Designing a Minibinder for a Head Decoration Protein

The target is a head decoration protein from Pseudomonadota.

Target sequence: MANPTVTPLVEQWHDGGFLVSQPNGHRHVDQGVLIAGAKVLAGTIVGKITASGKYITCVSTASDGSQVPAGILFGTKDATAADKPCLVVRRDCEVNASELIWDASFNAGAITTGLATLAGLGIIGR

Starting binder sequence: SQEELAQEMSELMDENGYDISGDFVLLSYMDYEKHGDKKYLREARRIAEEFLKENDLSDKPEVKRRVEEFIRRVEELERQ

Predicted starting complex, target first:
């Protein structure tokens, strides 16, 4: 499909499309492991499971450490059946806040707090 | 579009288990788009070419074709 339709935009975000600014090179991203269980879209807020160091969708009601925003998934990864290597945006950039994907567990106040947490990492929402 | 080609490549690589190389290629390509320096195009091409060399893609012709198309597009941009 060469011509744009809204179908690709409706189903998936462009990988890294939420980035407004980035430094030269790759210092704003870390390589990590996305834990098995789901397909996770680019732009999804991820947390880090304390025990394993693996990333998972950030759910505000979790209790394993991943309830704390730790970064933003750079590219869509289908981890439904197995752990997947991933890139996580962790620092030193500006992002389009309206293109970030928050789990349904985040109400407006929790999103505001989550954006402040990301700002503390150096990820500035605009 | 160039962005669309890169996205489709990354999705296809993810579906076939080659996801991290595609992410790095895309990241380098975005460096070019954000900063305008063609060294990032050369870096993106180098990573994609190394992917083709280091992986046996004989059973994944769609992945191979898409990566080759990305390389061709980058070579065209380098010449502009």
């Amino acid at each position: 499909m060469a011509n744009p339709t809204v179908t690709p935009l409706v189903e998936q975000w462009h990988d890294g499309g939420f980035l407004v600014s980035q430094p030269n090179g790759h210092r704003h991203v870390d390589q990590g492991v996305l834990i098995a269980g789901a397909k996770v879209l680019a732009g999804t807020i991820v947390g880090k499971i304390t025990a394993s160091g693996k990333y998972i969708t950030c759910v505000s009601t979790a209790s394993d450490g991943s309830q704390v925003p730790a970064g933003i998934l750079f590219g869509t990864k289908d981890a439904t059946a197995a752990d997947k290597p991933c890139l996580v945006v962790r620092r030193d950039c500006e992002v389009n806040a309206s293109e970030l994907i928050w789990d349904a567990s985040f109400n407006a106040g929790a999103i505001t707090t989550g954006l402040a947490t990301l700002a503390g990492l150096g990820i500035i929402g605009r | 579009s160039q962005e669309e080609l890169a996205q489709e490549m990354s999705e296809l690589m993810d579906e076939n288990g080659y996801d991290i190389s595609g992410d790095f290629v895309l990241l380098s390509y975005m460096d070019y788009e954000k900063h305008g320096d063609k060294k990032y195009l050369r870096e993106a091409r180098r990573i994609a070419e190394e992917f083709l060399k280091e992986n046996d893609l004989s059973d994944k012709p769609e992945v191979k074709r898409r990566v080759e198309e990305f390389i061709r597009r980058v070579e065209e941009l380098e010449r502009q």

All structures and binding effects here are computed predictions, and experiments might show otherwise.

1. The starting design is the current lead, and the first mutant changes its Met30 to Val and Asp31 to Glu. Met30 packs against target Gly16, Leu19 and Phe74, while Asp31 hydrogen-bonds to target Gln22 and touches Gly25. The modelled interaction gets weaker. No reliable bound arrangement emerges; valine may be too short to replace methionine, but the two effects cannot be separated here.

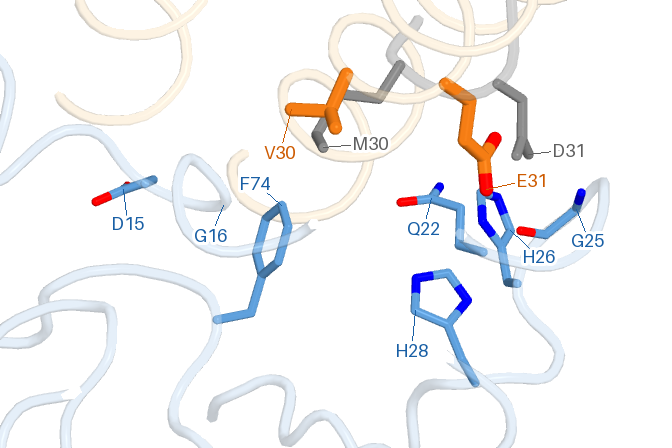
Met30 to Val and Asp31 to Glu near target Gly16, Gln22 and Phe74, with old side chains gray, new ones orange and target residues blue. In every panel, a dashed line is a polar contact in that particular model; the description keeps to bonds found in a majority of the models.

2. Binder Glu4, which has no stable target contact, goes to Met, and Asp23 to Val. Asp23 forms a salt bridge with target Lys77 and packs on Phe74 and Leu87, though it lies near the like-charged target Asp15. The pair is predicted to diminish binding. The mutant's placement is uncertain, and loss of the salt bridge is a plausible cause.

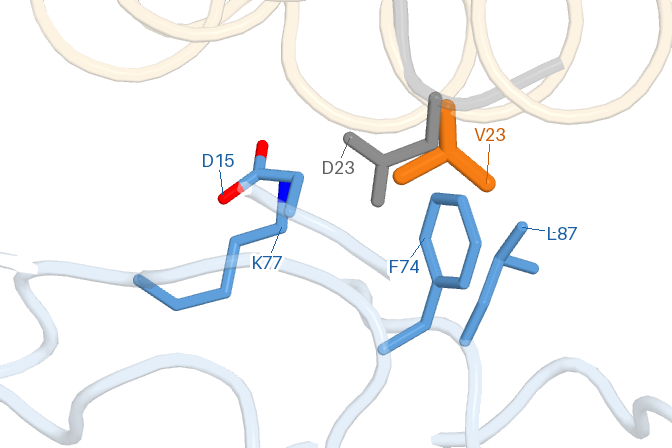
Asp23 to Val, overlaid on the earlier pose, with target Asp15, Phe74, Lys77 and Leu87.

3. This mutant changes binder Asp23 to Ala and Asp31 to Arg, replacing the partners of target Lys77 and Gln22, respectively. It is a poorer predicted binder. With no dependable pose, either the missing carboxylate at 23 or the long, positive side chain at 31 could be responsible.

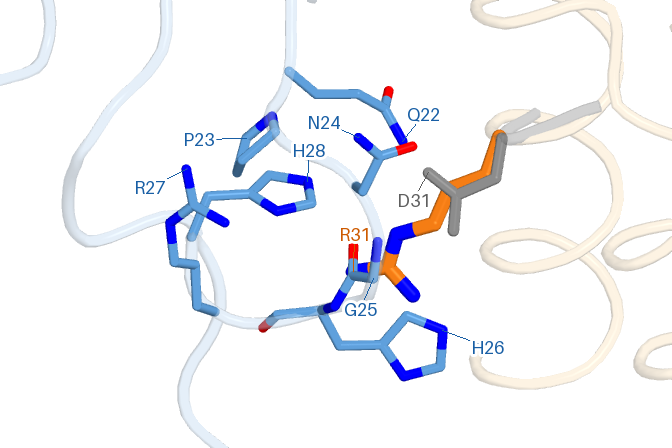
Asp31 to Arg, overlaid on the earlier pose, beside target Gln22 through His28.

4. Binder Gln7 goes to Arg and Leu27 to Ile. Gln7 touches target His14 and hydrogen-bonds to the side chain and backbone of Asp15; Leu27 rests on target His26, Val29 and Phe74. Predicted binding is about the same, and neither mutation is kept. Arg7 retains the His14 contact and the backbone bond, while Ile27 keeps leucine's partners and adds target His28. A similarly sized aliphatic residue seems acceptable at 27.

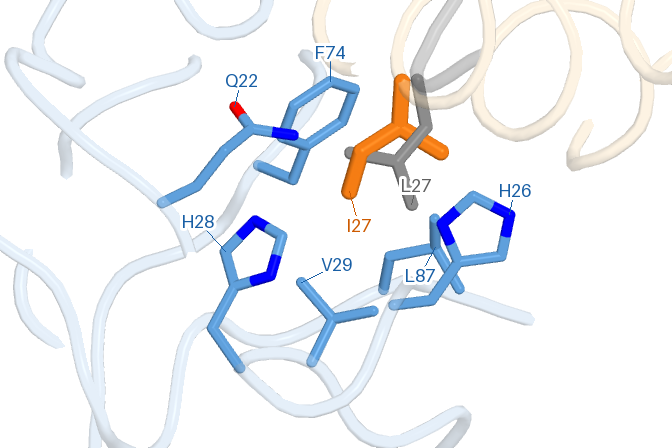
Leu27 to Ile among target His26, His28, Val29 and Phe74.

5. Next come Phe24 to Tyr and Lys34 to Glu. Binder Phe24 packs on target His26 and Leu87, and Lys34 lies against target Gln22. The mutant is predicted to bind better and becomes the current lead. Tyr24 stays on Leu87 and hydrogen-bonds to target Gln31, while Glu34 touches target Ser21 and bonds to the Gln22 backbone. Either new polar contact could account for the gain.

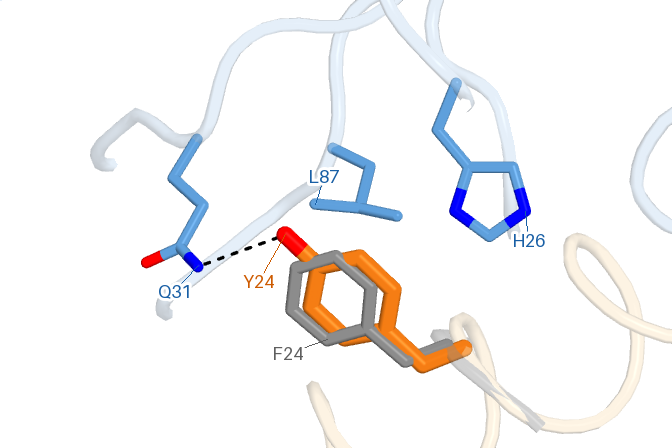
Phe24 to Tyr with target His26, Gln31 and Leu87.

6. Binder Asp19 goes to Tyr and Leu27 to Gln. Asp19 makes a salt bridge with target Lys84 and a backbone hydrogen bond to Lys77, and Leu27 covers target His26, Val29 and Phe74. The modelled interaction gets much weaker. The model cannot place this mutant with confidence. Removing a charge pair and putting an amide on a largely nonpolar patch may both be costly.

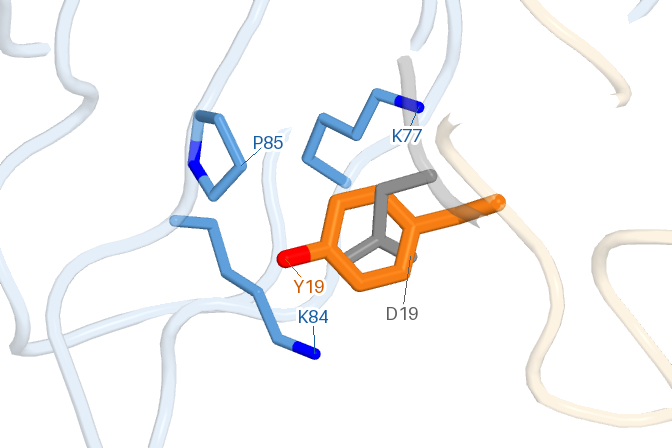
Asp19 to Tyr, overlaid on the earlier pose, near target Lys77, Lys84 and Pro85.

7. This mutant combines Leu26 to Phe with Leu27 to Ile. Both binder leucines touch target Phe74, with Leu26 also meeting Asp15 and Leu27 meeting His26 and Val29. It is predicted to bind worse, and its pose is unresolved. Since Ile27 was tolerated in mutant 4, crowding by the phenylalanine ring is the likelier explanation.

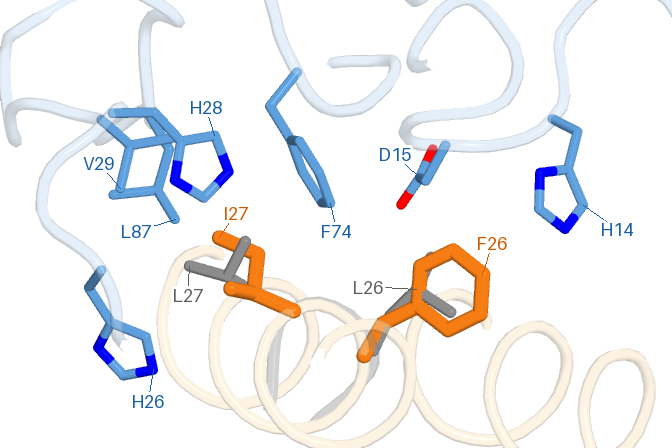
Leu26 to Phe and Leu27 to Ile around target Asp15, Val29 and Phe74.

8. Binder Leu27 to Tyr is tested alone, at the same patch of target His26, Val29 and Phe74. The mutation is predicted to diminish binding. No trustworthy contacts can be assigned, but a large, rigid ring probably fits poorly in a space that suits leucine.

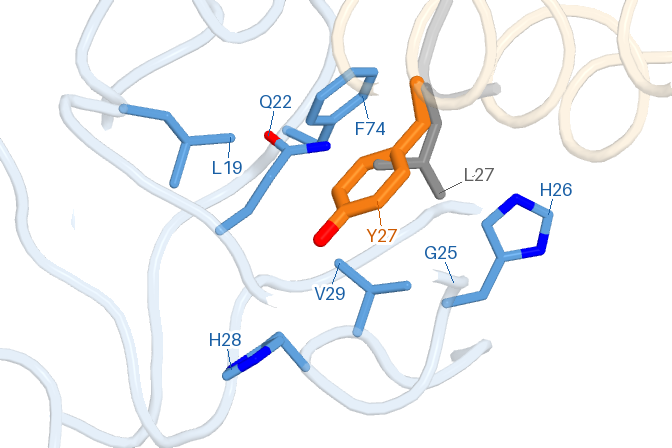
Leu27 to Tyr near target His26, Val29 and Phe74.

9. Leu27 to His puts a smaller, polar ring against those same target residues. This mutant is a poorer predicted binder, again without a well-defined pose. Together, the substitutions suggest that binder position 27 needs a compact aliphatic side chain.

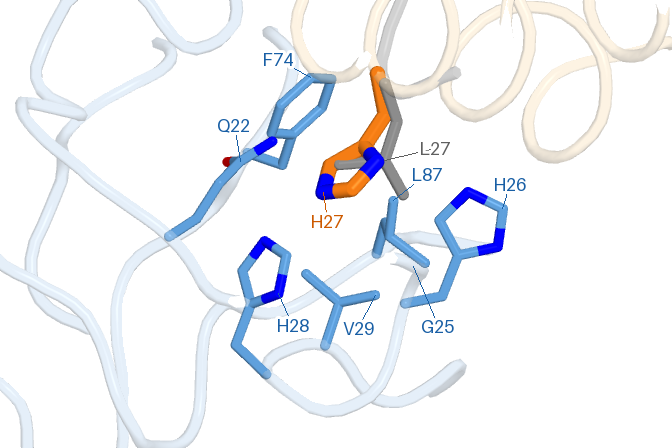
Leu27 to His near target His26, Val29 and Phe74.

10. Met30 to Val now appears by itself, shortening the binder residue that contacts target Gly16, Leu19 and Phe74. The mutant is predicted to bind far worse. No convincing complex forms in the model. Valine probably lacks the reach to fill this site, and its β-branching is less favorable in a helix. This mutation could explain the result for mutant 1.

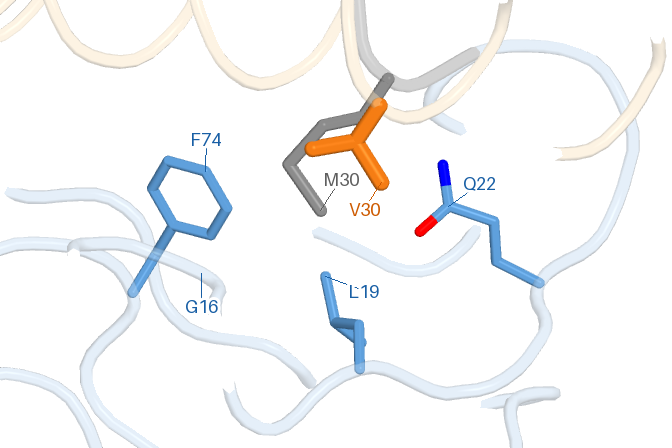
Met30 to Val with target Gly16, Leu19, Gln22 and Phe74.

11. Binder Ile20 goes to Glu and Leu27 to Ile. Ile20 sits on target strand residues Pro85, Cys86 and Leu87, and Leu27 on His26, Val29 and Phe74. The modelled interaction gets weaker, leaving the pose in doubt. Given the earlier tolerance of Ile27, suspicion falls on Glu20, which would bring a charge onto a nonpolar surface.

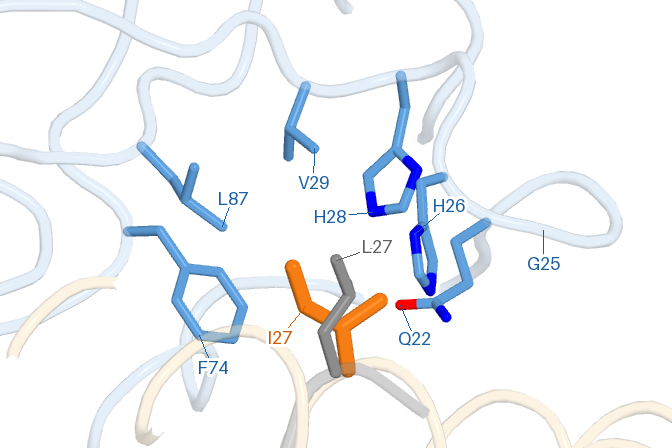
Leu27 to Ile beside target His26, Val29, Phe74 and Leu87.

12. The mutations are Ser28 to Asn and Asp31 to Glu. In the current lead, binder Ser28 only grazes target His26, while Asp31 hydrogen-bonds to His26 and the Gly25 backbone. The pair is predicted to boost binding, and both are carried forward. Asn28 now bonds to His26, Glu31 packs on target Gln22, and binder Glu34 gains a further bond to Gln22. The slightly longer side chains may fit this loop better, though neither can be credited alone.

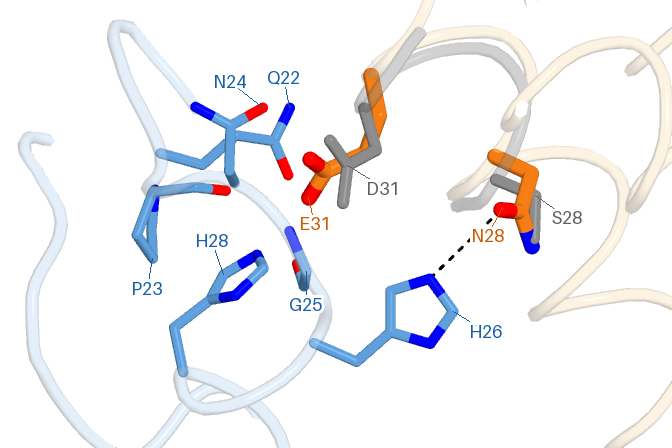
Ser28 to Asn and Asp31 to Glu along the target loop from Gln22 to His26.

13. Asn28 to Gln adds a methylene group to the binder residue that hydrogen-bonds to target His26. The result is a much poorer predicted binder. Gln28 merely brushes target Gly25 and His26. Binder Glu31 picks up target Asn24 and Gly25, but Glu34 loses packing and a hydrogen bond with Gln22, and binder His35 leaves target Pro23. The extra length apparently misplaces the amide and disturbs the fit along the loop.

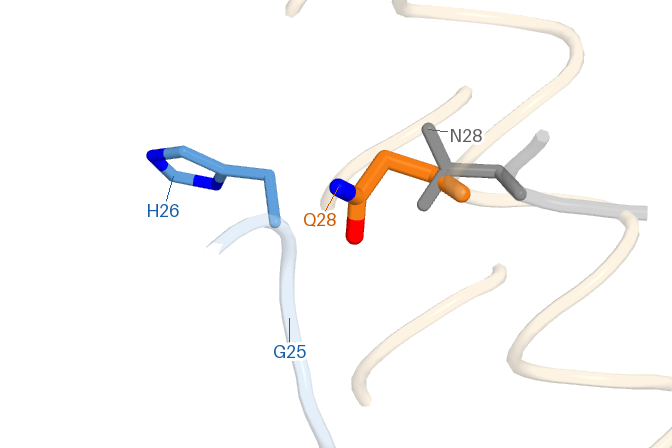
Asn28 to Gln beside target Gly25 and His26.

14. Binder Glu11, with no lasting target contact, goes to Leu, and Glu34 to Ala. Glu34 packs on target Ser21 and Gln22 and hydrogen-bonds to the latter. The modelled interaction is essentially unchanged, so the current lead stands. Leu11 makes no steady contact, Ala34 still touches Gln22, and binder Tyr24 loses packing on target His26 and Gln31. Binder Glu31 gains bonds to target Gln22 and the Gly25 backbone, which may compensate.

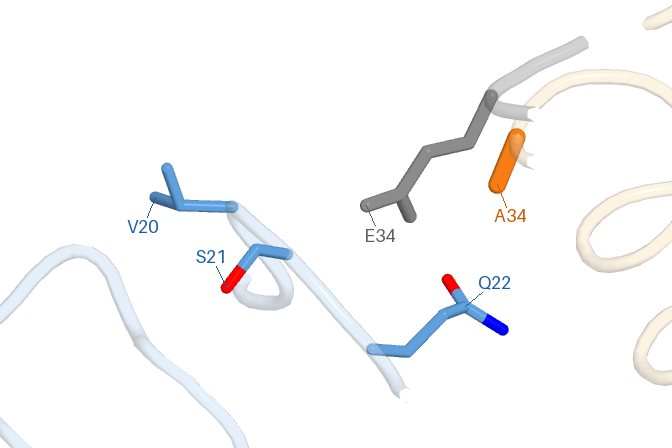
Glu34 to Ala near target Val20, Ser21 and Gln22.

15. Leu57 to Phe alters a binder loop residue that has no persistent contact with the target. The mutant is predicted to bind better and takes over as the current lead. Phe57 makes no such contact either, so the interface does not explain the gain; altered packing within the binder is one possibility.

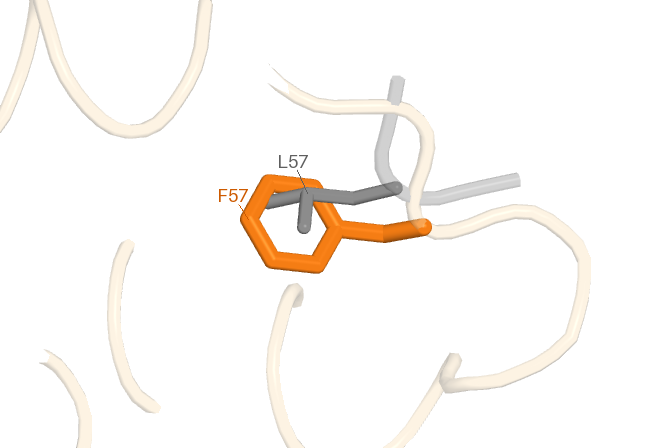
Leu57 to Phe, with no target residue close enough to draw.

16. Gln2 to Glu adds a negative charge near the start of the binder's first helix, where Gln2 does not engage the target. The modelled interaction gets stronger, and the mutation is kept. Glu2 also stays clear, and binder Tyr24 loses its hydrogen bond to target Gln31. Contacts offer no explanation, although acidic residues often stabilize a helix's amino end.

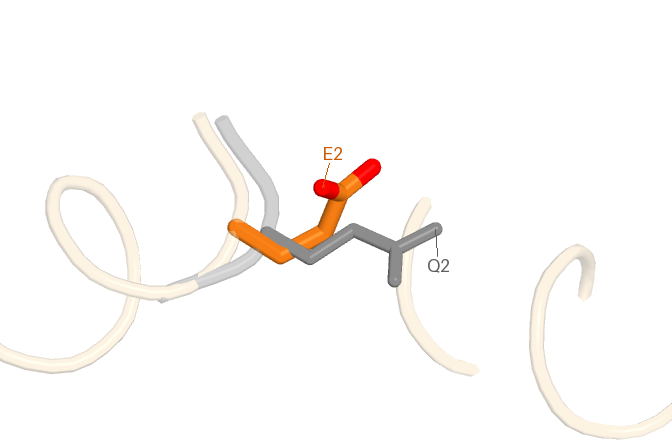
Gln2 to Glu, with no target residue within drawing range.

17. Binder Gln7 goes to Asn and Asp23 to Leu. Gln7 hydrogen-bonds to target Asp15, while Asp23, also near Asp15, pairs with target Lys77 and packs on Phe74 and Leu87. The combination is predicted to diminish binding sharply, and is discarded. Asn7 makes no steady contact, and Leu23 packs on target Gly75, Lys77, Cys86 and Leu87. Binder Ile20, Met30 and Glu31 lose contact with target Gln31, Gly16 and Gln22, respectively. The new packing seemingly cannot offset the lost hydrogen bonds and salt bridge.

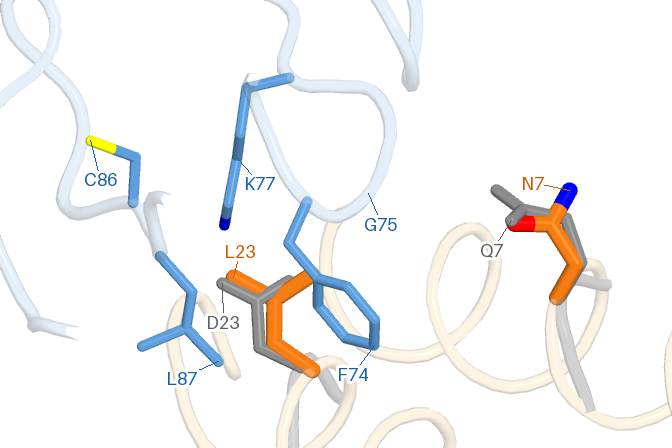
Gln7 to Asn and Asp23 to Leu, with the old binder overlaid on the new pose, and target Phe74, Lys77 and Leu87 nearby.

The best design is mutant 16, carrying Gln2 to Glu, Phe24 to Tyr, Ser28 to Asn, Asp31 to Glu, Lys34 to Glu and Leu57 to Phe. It is predicted to bind far better than the starting design, with a confidently modelled interface.

Final binder sequence: SEEELAQEMSELMDENGYDISGDYVLLNYMEYEEHGDKKYLREARRIAEEFLKENDFSDKPEVKRRVEEFIRRVEELERQ

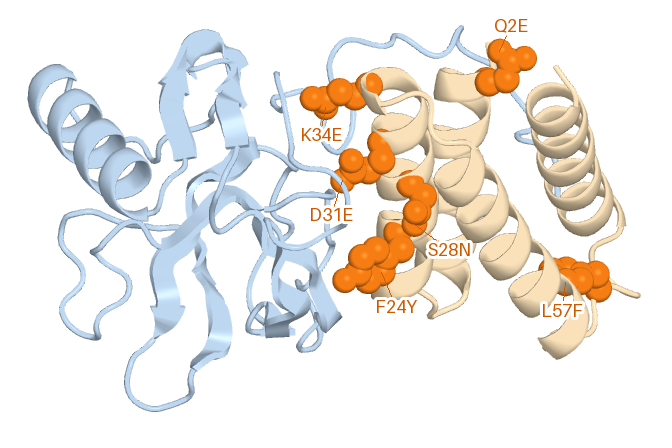
The final complex, with the target pale blue, the binder pale orange and side chains that differ from the start as orange spheres.

For this target, the predictions favor a nonpolar core on the binder's second helix. Leu26, Leu27 and Met30 surround target Phe74, Ile20 covers target Pro85 and Cys86, and Tyr24 lies on target Leu87. Position 27 suits leucine or isoleucine, and position 30 a long, flexible side chain. Rings at 27 and valine at 30 are disfavored, as, on less direct evidence, are phenylalanine at 26 and a charge at 20.

Around that core, the predictions favor acidic binder residues at 19 and 23 facing target Lys84 and Lys77, and a side chain at 7 long enough to hydrogen-bond to target Asp15, although these positions were only changed in pairs. The target loop from Gln22 to His26 is met by polar binder residues, including Asn28, Glu31, His35 and Tyr40. Length matters at 28, where glutamine is best avoided, whereas 34 appears more forgiving. Binder Glu2 and Phe57 also improve predicted binding without steadily touching the target.